# Substitutions in a nanobody against a Planctomycetia protein

The target is a bacterial Ig-like domain-containing protein from Planctomycetia.

Target sequence: MLISWKNCGALLSLLIVLQGCGGSNSPFDYVPVEGKITYEDGTPIEASKLKLVFDSQAPPIGDAHPRPGSVSVGANGEFKDVTSYKYADGLVPGKHKVSILYATDEEGNSLIPLEYTKGSTTPLVVDTNDSPFEIKVPKL

Starting nanobody, numbered sequentially rather than by an antibody scheme: DVQLQESGGGLVQAGGSLRLSCAASGSTSSIFMMGWWRQAPGKEREFVARITSDGSTKLADSVKGRFTISIDSAENTLALQMNRLKPEDTAVYYCFAVAGFQYWGQGTQVTVSS

The predicted pose of the binder on its target:
Amino acid sequence: MLISWKNCGALLSLLIVLQGCGGSNSPFDYVPVEGKITYEDGTPIEASKLKLVFDSQAPPIGDAHPRPGSVSVGANGEFKDVTSYKYADGLVPGKHKVSILYATDEEGNSLIPLEYTKGSTTPLVVDTNDSPFEIKVPKL
Amino acid sequence: DVQLQESGGGLVQAGGSLRLSCAASGSTSSIFMMGWWRQAPGKEREFVARITSDGSTKLADSVKGRFTISIDSAENTLALQMNRLKPEDTAVYYCFAVAGFQYWGQGTQVTVSS
């Protein structure tokens, strides 16, 4: 079996267990995800900087714990290139708690309910199977 | 987590000056914004000034031209230089930081006597 590591391409091999495309050196698999975050009325959260953190609910593999995923949010609330281990590798498959960082106005007031700003208190949960995500946050 | 500790409050005569400091510790590389709010007895909290990580500043109209906000990145220390102080500036001054999440200091008292 002659498989070039450099040419991770469209060659379809039958039933071969290969350490695959994606380039991860983590014990976890990753799946690309993307989505959009808005208020419940569909309007954007008007912050100069906005970041999402995705805390995996997957169990550890041995001593390895899943890394949180993160992404910067675009001006219209759209995001892609969610990153956990290597740039744009996505998330560990399954459910993730979502917290929202830097959602503040120019005077430092929160633009969202404070429970959404911490992984320990956030009510937001997404499943990688439901990508692209539609995340809605109540207005204050 | 970020911890904030204010210093430099005290009693000063009208027309005088004070310099408040706020030392940040913990996860300080994640700080996007730092600033000051104040609260006088019986009044709501009032925005004073803030500075963002790119050096952009905003001051409340009531303090423009008298107060200057700055940050010493080598010491992770926020400063508020308060000149030409008035009795109306009497308040507890609270340092805040945005580092994903909002953080607040315990406050430092500024009293301006006539």

Every structure and binding outcome here is computed, not measured.

## S30→F and G100→M

Problem: The binder's S30 (CDR1) and G100 (CDR3) both hydrogen-bond through their backbones to target Y102. Does combining S30→F and G100→M reduce predicted affinity?

Solution: Yes, it falls below that of the starting design. M100 keeps its bond and packs against target L101 and Y102, but F30 finds no steady contact. The added packing may not repay the lost bond.

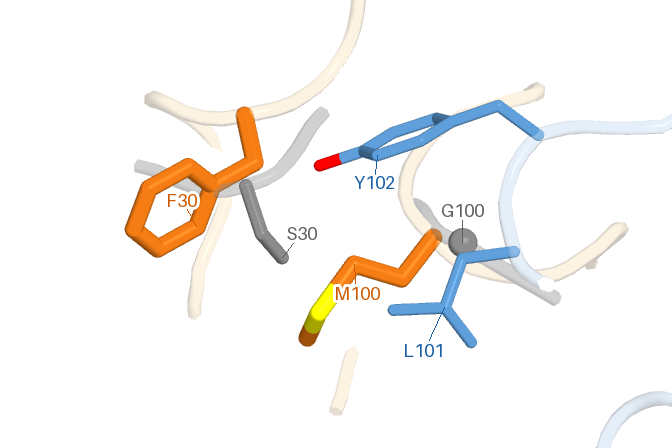
S30→F and G100→M near target L101 and Y102, with old side chains gray, new ones orange and target residues blue. Only one of the repeated predictions is pictured each time, with dashes for its possible hydrogen bonds; the text goes by what most predictions agree on, which may be fewer bonds.

## F101→E and Q102→E

Problem: In CDR3, F101 rests against target K118 and Q102 hydrogen-bonds to the backbone of target G108. What is expected of F101→E with Q102→E?

Solution: Binding is likely much impaired relative to the start, and no reliable complex emerges. Losing the ring may matter, as may adding negative charge near the target's acidic D105–E107 stretch.

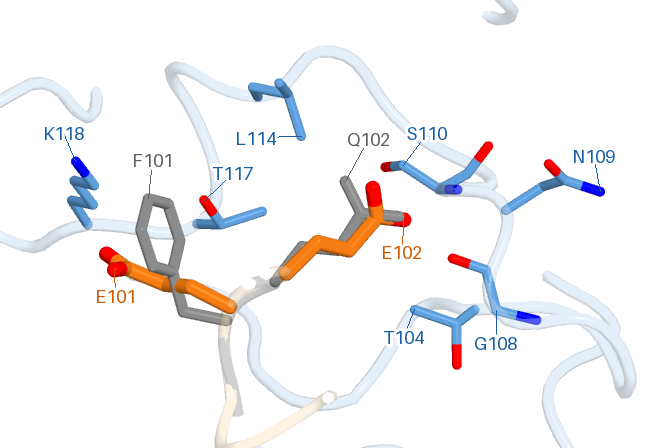
F101→E and Q102→E with target G108, N109, T117 and K118.

## A99→V

Problem: The binder's A99, in CDR3, only grazes target Y102. How does A99→V rate for predicted binding?

Solution: Very harmful, most likely. The nanobody no longer docks convincingly. So slight a contact does not explain this, though branched valine may disturb the loop's shape.

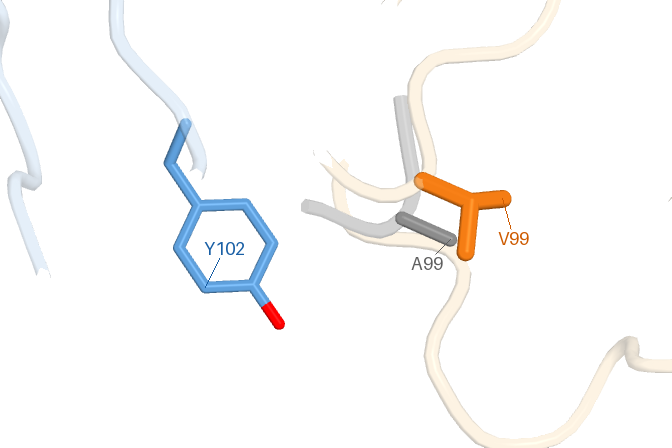
A99→V beside target Y102.

## Q102→R

Problem: The binder's Q102 hydrogen-bonds to the backbone of target G108. How does Q102→R look for binding?

Solution: Promising: predicted binding improves, and this becomes the best design so far. R102 keeps the bond, packs against target G108 and N109, and hydrogen-bonds to N109, although binder K58 and F96 lose some packing. Arginine's reach and positive charge plausibly suit this acidic loop.

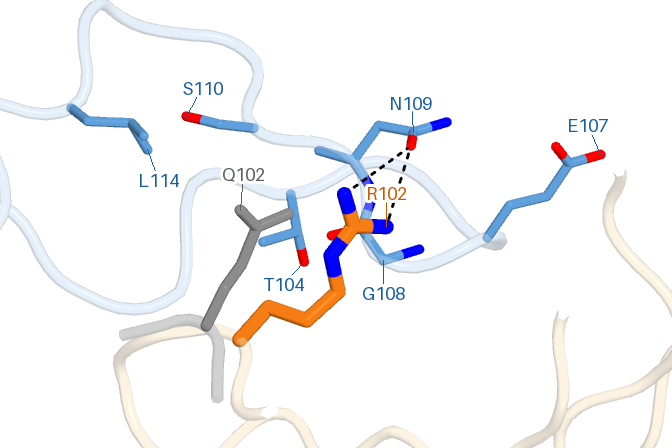
Q102→R among target T104, E107, G108 and N109.

## F96→Y and R102→P

Problem: In CDR3, F96 lies against target E107, while R102 engages target G108 and N109. How does binding shift, if at all, with F96→Y and R102→P?

Solution: It is predicted to shift sharply downward from the best design so far. Y96 hydrogen-bonds to the backbone of target E107, but P102 merely brushes G108. Proline cannot donate hydrogen bonds and constrains the backbone, a plausible cause, though tyrosine may contribute.

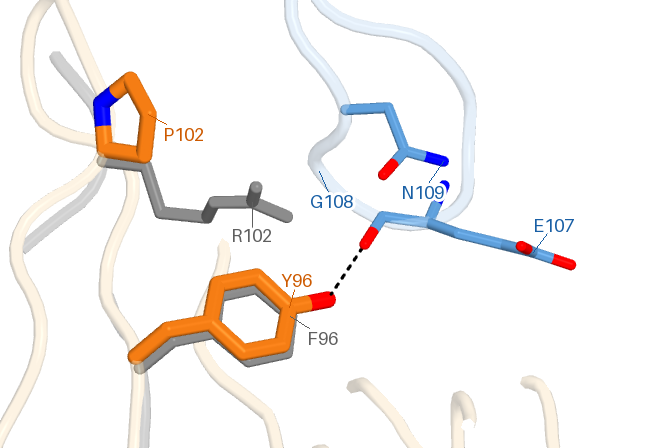
F96→Y and R102→P facing target E107, G108 and N109.

## G100→N and F101→L

Problem: The binder's G100 pairs backbone to backbone with target Y102, and its F101 contacts target K118. Do G100→N and F101→L reduce predicted affinity?

Solution: Yes, they reduce it. N100 contacts target T117 instead of bonding to Y102, and the new leucine hardly reaches K118. Binder F96 also leaves target E107. The lost bond and weaker packing could both matter.

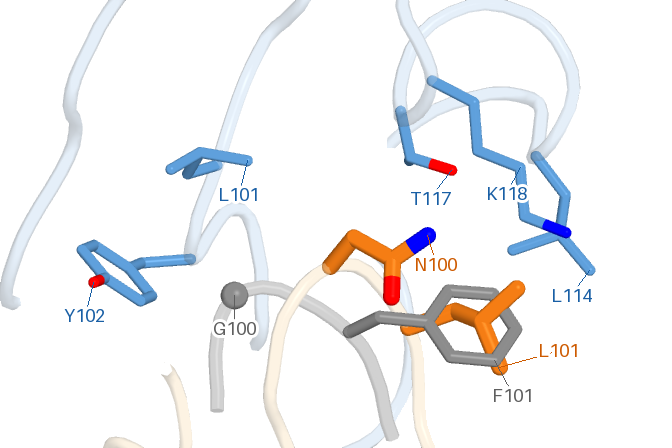
G100→N and F101→L near target Y102, L114, T117 and K118.

## F96→Y and G100→K

Problem: The binder's F96 contacts target E107, and its G100 bonds to the backbone of target Y102. What is the expected outcome of F96→Y with G100→K?

Solution: Binding is likely far poorer than in the best design so far. Y96 again bonds to the target E107 backbone, but framework residue W37 stops doing so. K100 leans on target L101, and neither it nor binder S30 bonds to Y102, suggesting that this edge of the interface has slipped.

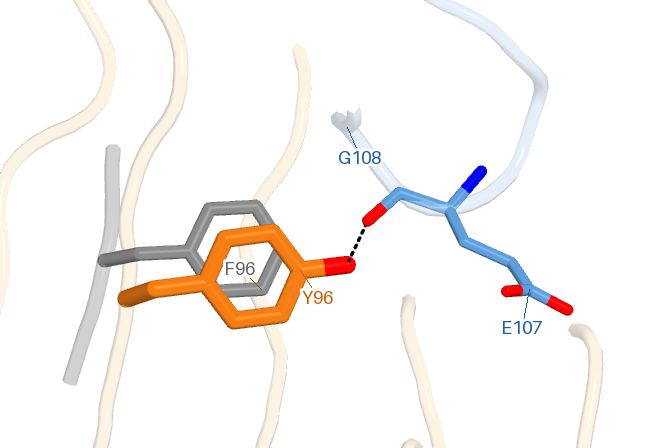
F96→Y next to target E107 and G108.

## K58→R and F101→D

Problem: In CDR2, K58 forms a salt bridge with target E107, while CDR3's F101 packs against target K118. How do K58→R and F101→D rate?

Solution: Strongly harmful, by prediction, with no credible docking. Arginine preserves the charge, so suspicion falls more on trading a ring for aspartate, but neither substitution is tested alone.

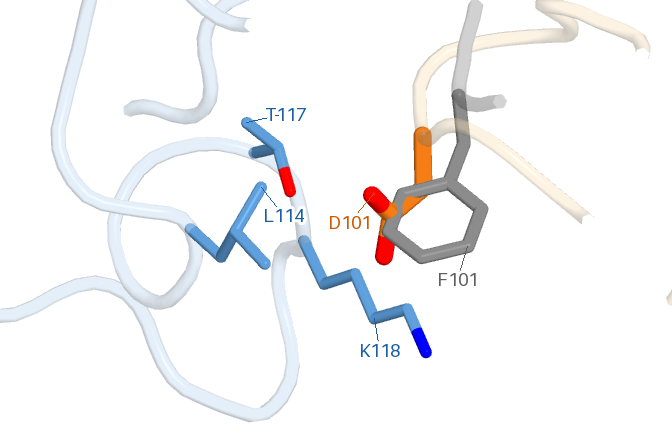
F101→D near target L114, T117 and K118.

## R50→L and R102→Y

Problem: CDR2's R50 forms a salt bridge with target E106 and hydrogen-bonds to its backbone, while R102 holds target G108 and N109. How do R50→L and R102→Y look?

Solution: Very poor: predicted binding deteriorates greatly, and the binder's placement becomes uncertain. Both substitutions remove positive charge facing an acidic loop, so either could be responsible.

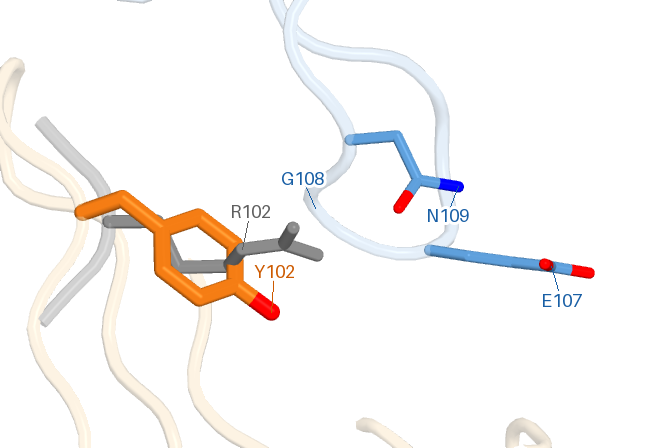
R102→Y near target E107, G108 and N109, with the variant overlaid on the earlier design's pose.

## R50→L

Problem: With R102 retained, how does binding shift when R50→L alone replaces the binder's arginine at target E106?

Solution: It drops steeply in the prediction, again without a dependable complex. This substitution is therefore damaging by itself, probably because leucine offers neither the charge nor the side-chain hydrogen bond.

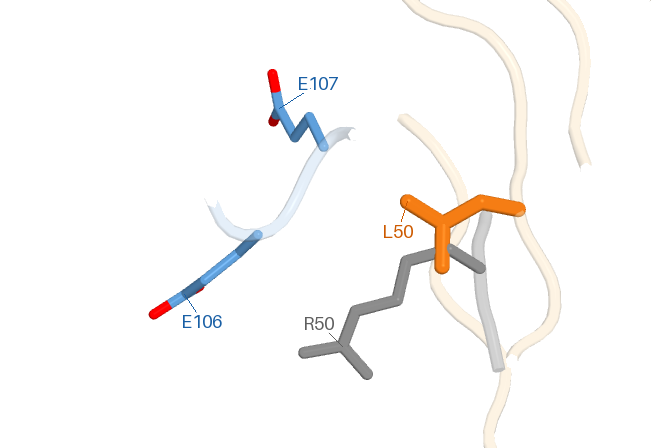
R50→L opposite target E106 and E107.

## F32→L and M33→T

Problem: In CDR1, F32 lies against target K49 and Y102, and M33 against target E106. Do F32→L and M33→T reduce predicted affinity?

Solution: Yes, severely, and no clear binding arrangement remains. Threonine may be too short to replace methionine against the glutamate, but the leucine's share is unknown.

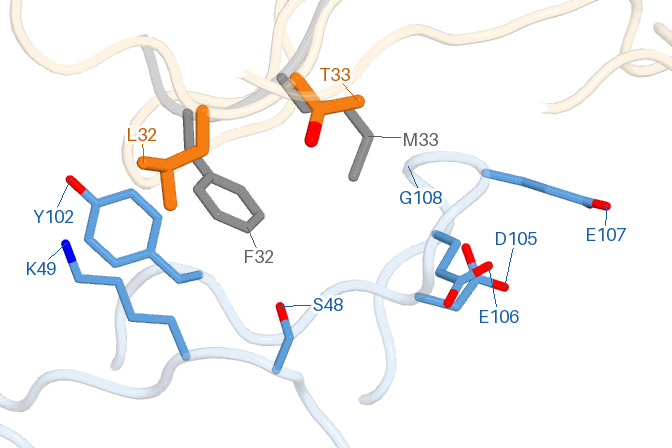
F32→L and M33→T near target K49, Y102 and E106.

## R50→N

Problem: The binder's R50 grips both the side chain and backbone of target E106. What outcome is expected for R50→N?

Solution: Binding is likely far weaker than in the best design so far, with no trustworthy pose. Asparagine is polar but short and neutral. Taken with leucine, it suggests that the site needs arginine's reach, charge or both.

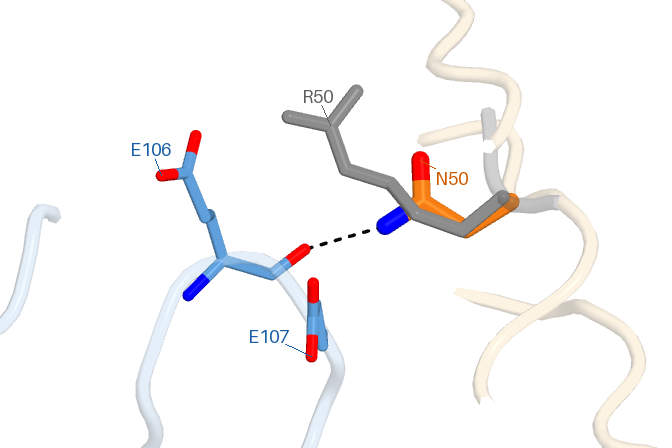
R50→N opposite target E106 and E107.

## G100→M

Problem: The binder's G100 hydrogen-bonds to the backbone of target Y102. How does G100→M rate alone, in the design carrying R102?

Solution: Very harmful to predicted binding. M100 touches target L101, but both it and binder S30 lose their bonds to Y102, and binder W37 stops packing on target N109. Methionine keeps its bond in the earlier pairing with F30, so a side chain here probably strains the fit without always forbidding the bond.

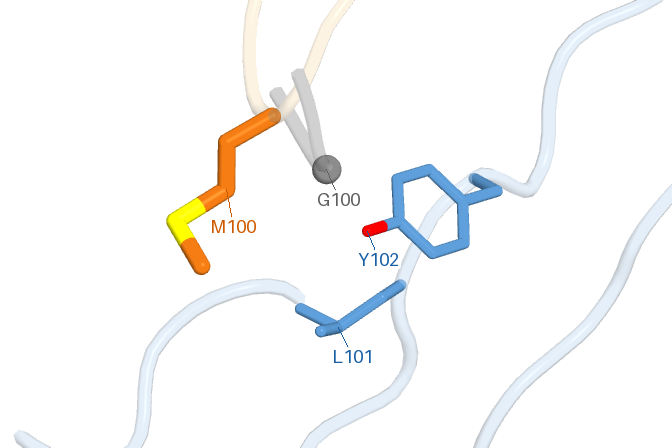
G100→M beside target L101 and Y102.

## S30→L and G100→T

Problem: The binder's S30 and G100 each hold target Y102 through the backbone. How do S30→L and G100→T look?

Solution: Poor: modelled binding deteriorates. L30 preserves its bond, whereas T100 gives up its own and packs against target L101. Every variant replacing this glycine ranks lower, suggesting that its small size or flexibility matters.

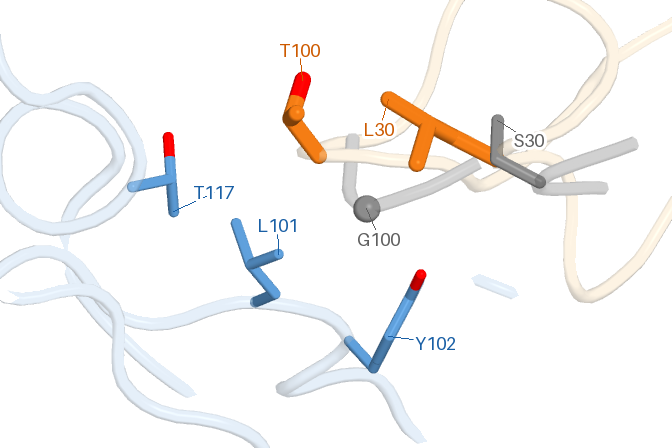
S30→L and G100→T with target L101, Y102 and T117.

## F32→S and V98→L

Problem: The binder's F32 contacts target K49 and Y102, while CDR3's V98 now only skims target Y102, T104 and G108. How does binding shift with F32→S and V98→L?

Solution: It is predicted to shift upward, and both substitutions join R102 in the best design so far. L98 packs against target Y102 and T104, and S32 still contacts Y102. Binder R102 gains packing on target T104 but loses its bond to N109, while F96 moves from target E107 to G108. Leucine may fill space that valine leaves open, perhaps helped by the smaller residue at 32, but their effects cannot be separated.

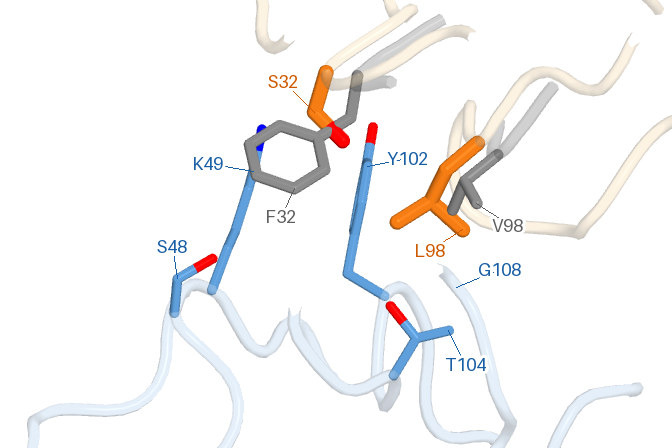
F32→S and V98→L around target K49, Y102 and T104.

## S30→A and S32→T

Problem: The binder's S30 hydrogen-bonds through its backbone to target Y102, and its S32 packs against the same tyrosine. Do S30→A and S32→T reduce predicted affinity?

Solution: No, they raise it, and both are kept. A30 retains the bond, which needs no serine hydroxyl, and T32 retains the packing. Threonine's extra methyl may fit more snugly, but the unchanged contacts do not explain the gain.

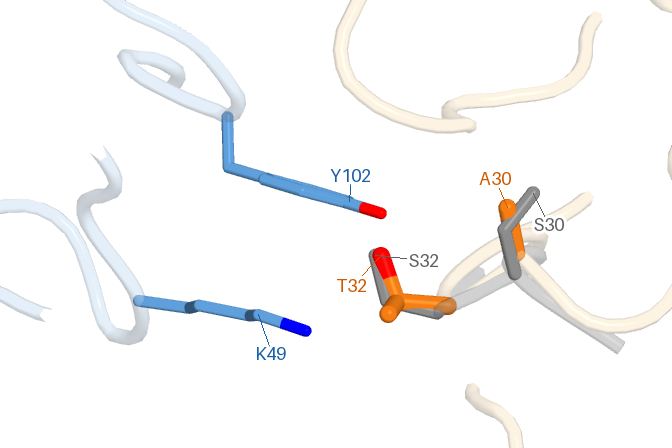
S30→A and S32→T near target K49 and Y102.

## What the target wants from a binder

The best design overall carries S30→A, F32→T, V98→L and Q102→R. It is predicted to bind far better than the start, with a confidently modelled interface.

Final sequence: DVQLQESGGGLVQAGGSLRLSCAASGSTSAITMMGWWRQAPGKEREFVARITSDGSTKLADSVKGRFTISIDSAENTLALQMNRLKPEDTAVYYCFALAGFRYWGQGTQVTVSS

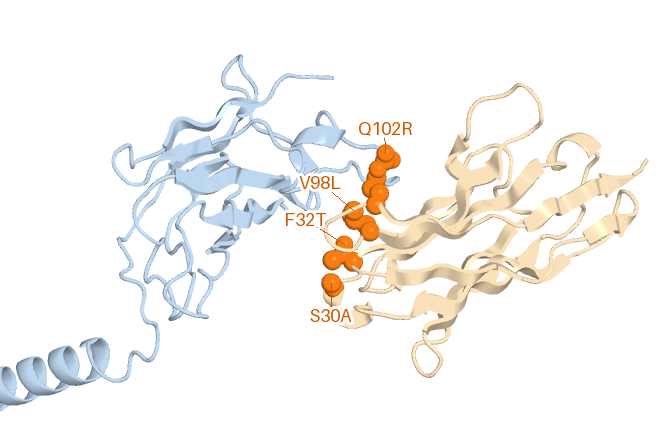
The final complex, with the target pale blue, the binder pale orange and side chains that differ from the start as orange spheres.

Along the target's acidic loop, the predictions favor long, positive binder side chains: R50 at E106, K58 at E107 and R102 at the G108 backbone. Single substitutions support both arginines. The binder's M33, W37, F47 and F96 supply packing along the same loop.

Around target Y102, they favor small binder residues, with A30 and G100 making backbone hydrogen bonds and T32 packing. Leucine suits binder position 98, against target Y102 and T104, and the ring of binder F101 covers target T117 and K118.

The predictions argue against enlarging the binder's A99 or G100, or replacing R50 with a neutral residue. Acidic residues at binder positions 101 and 102, proline at 102 and tyrosine at 96 also appear only in much weaker variants, though always alongside another substitution.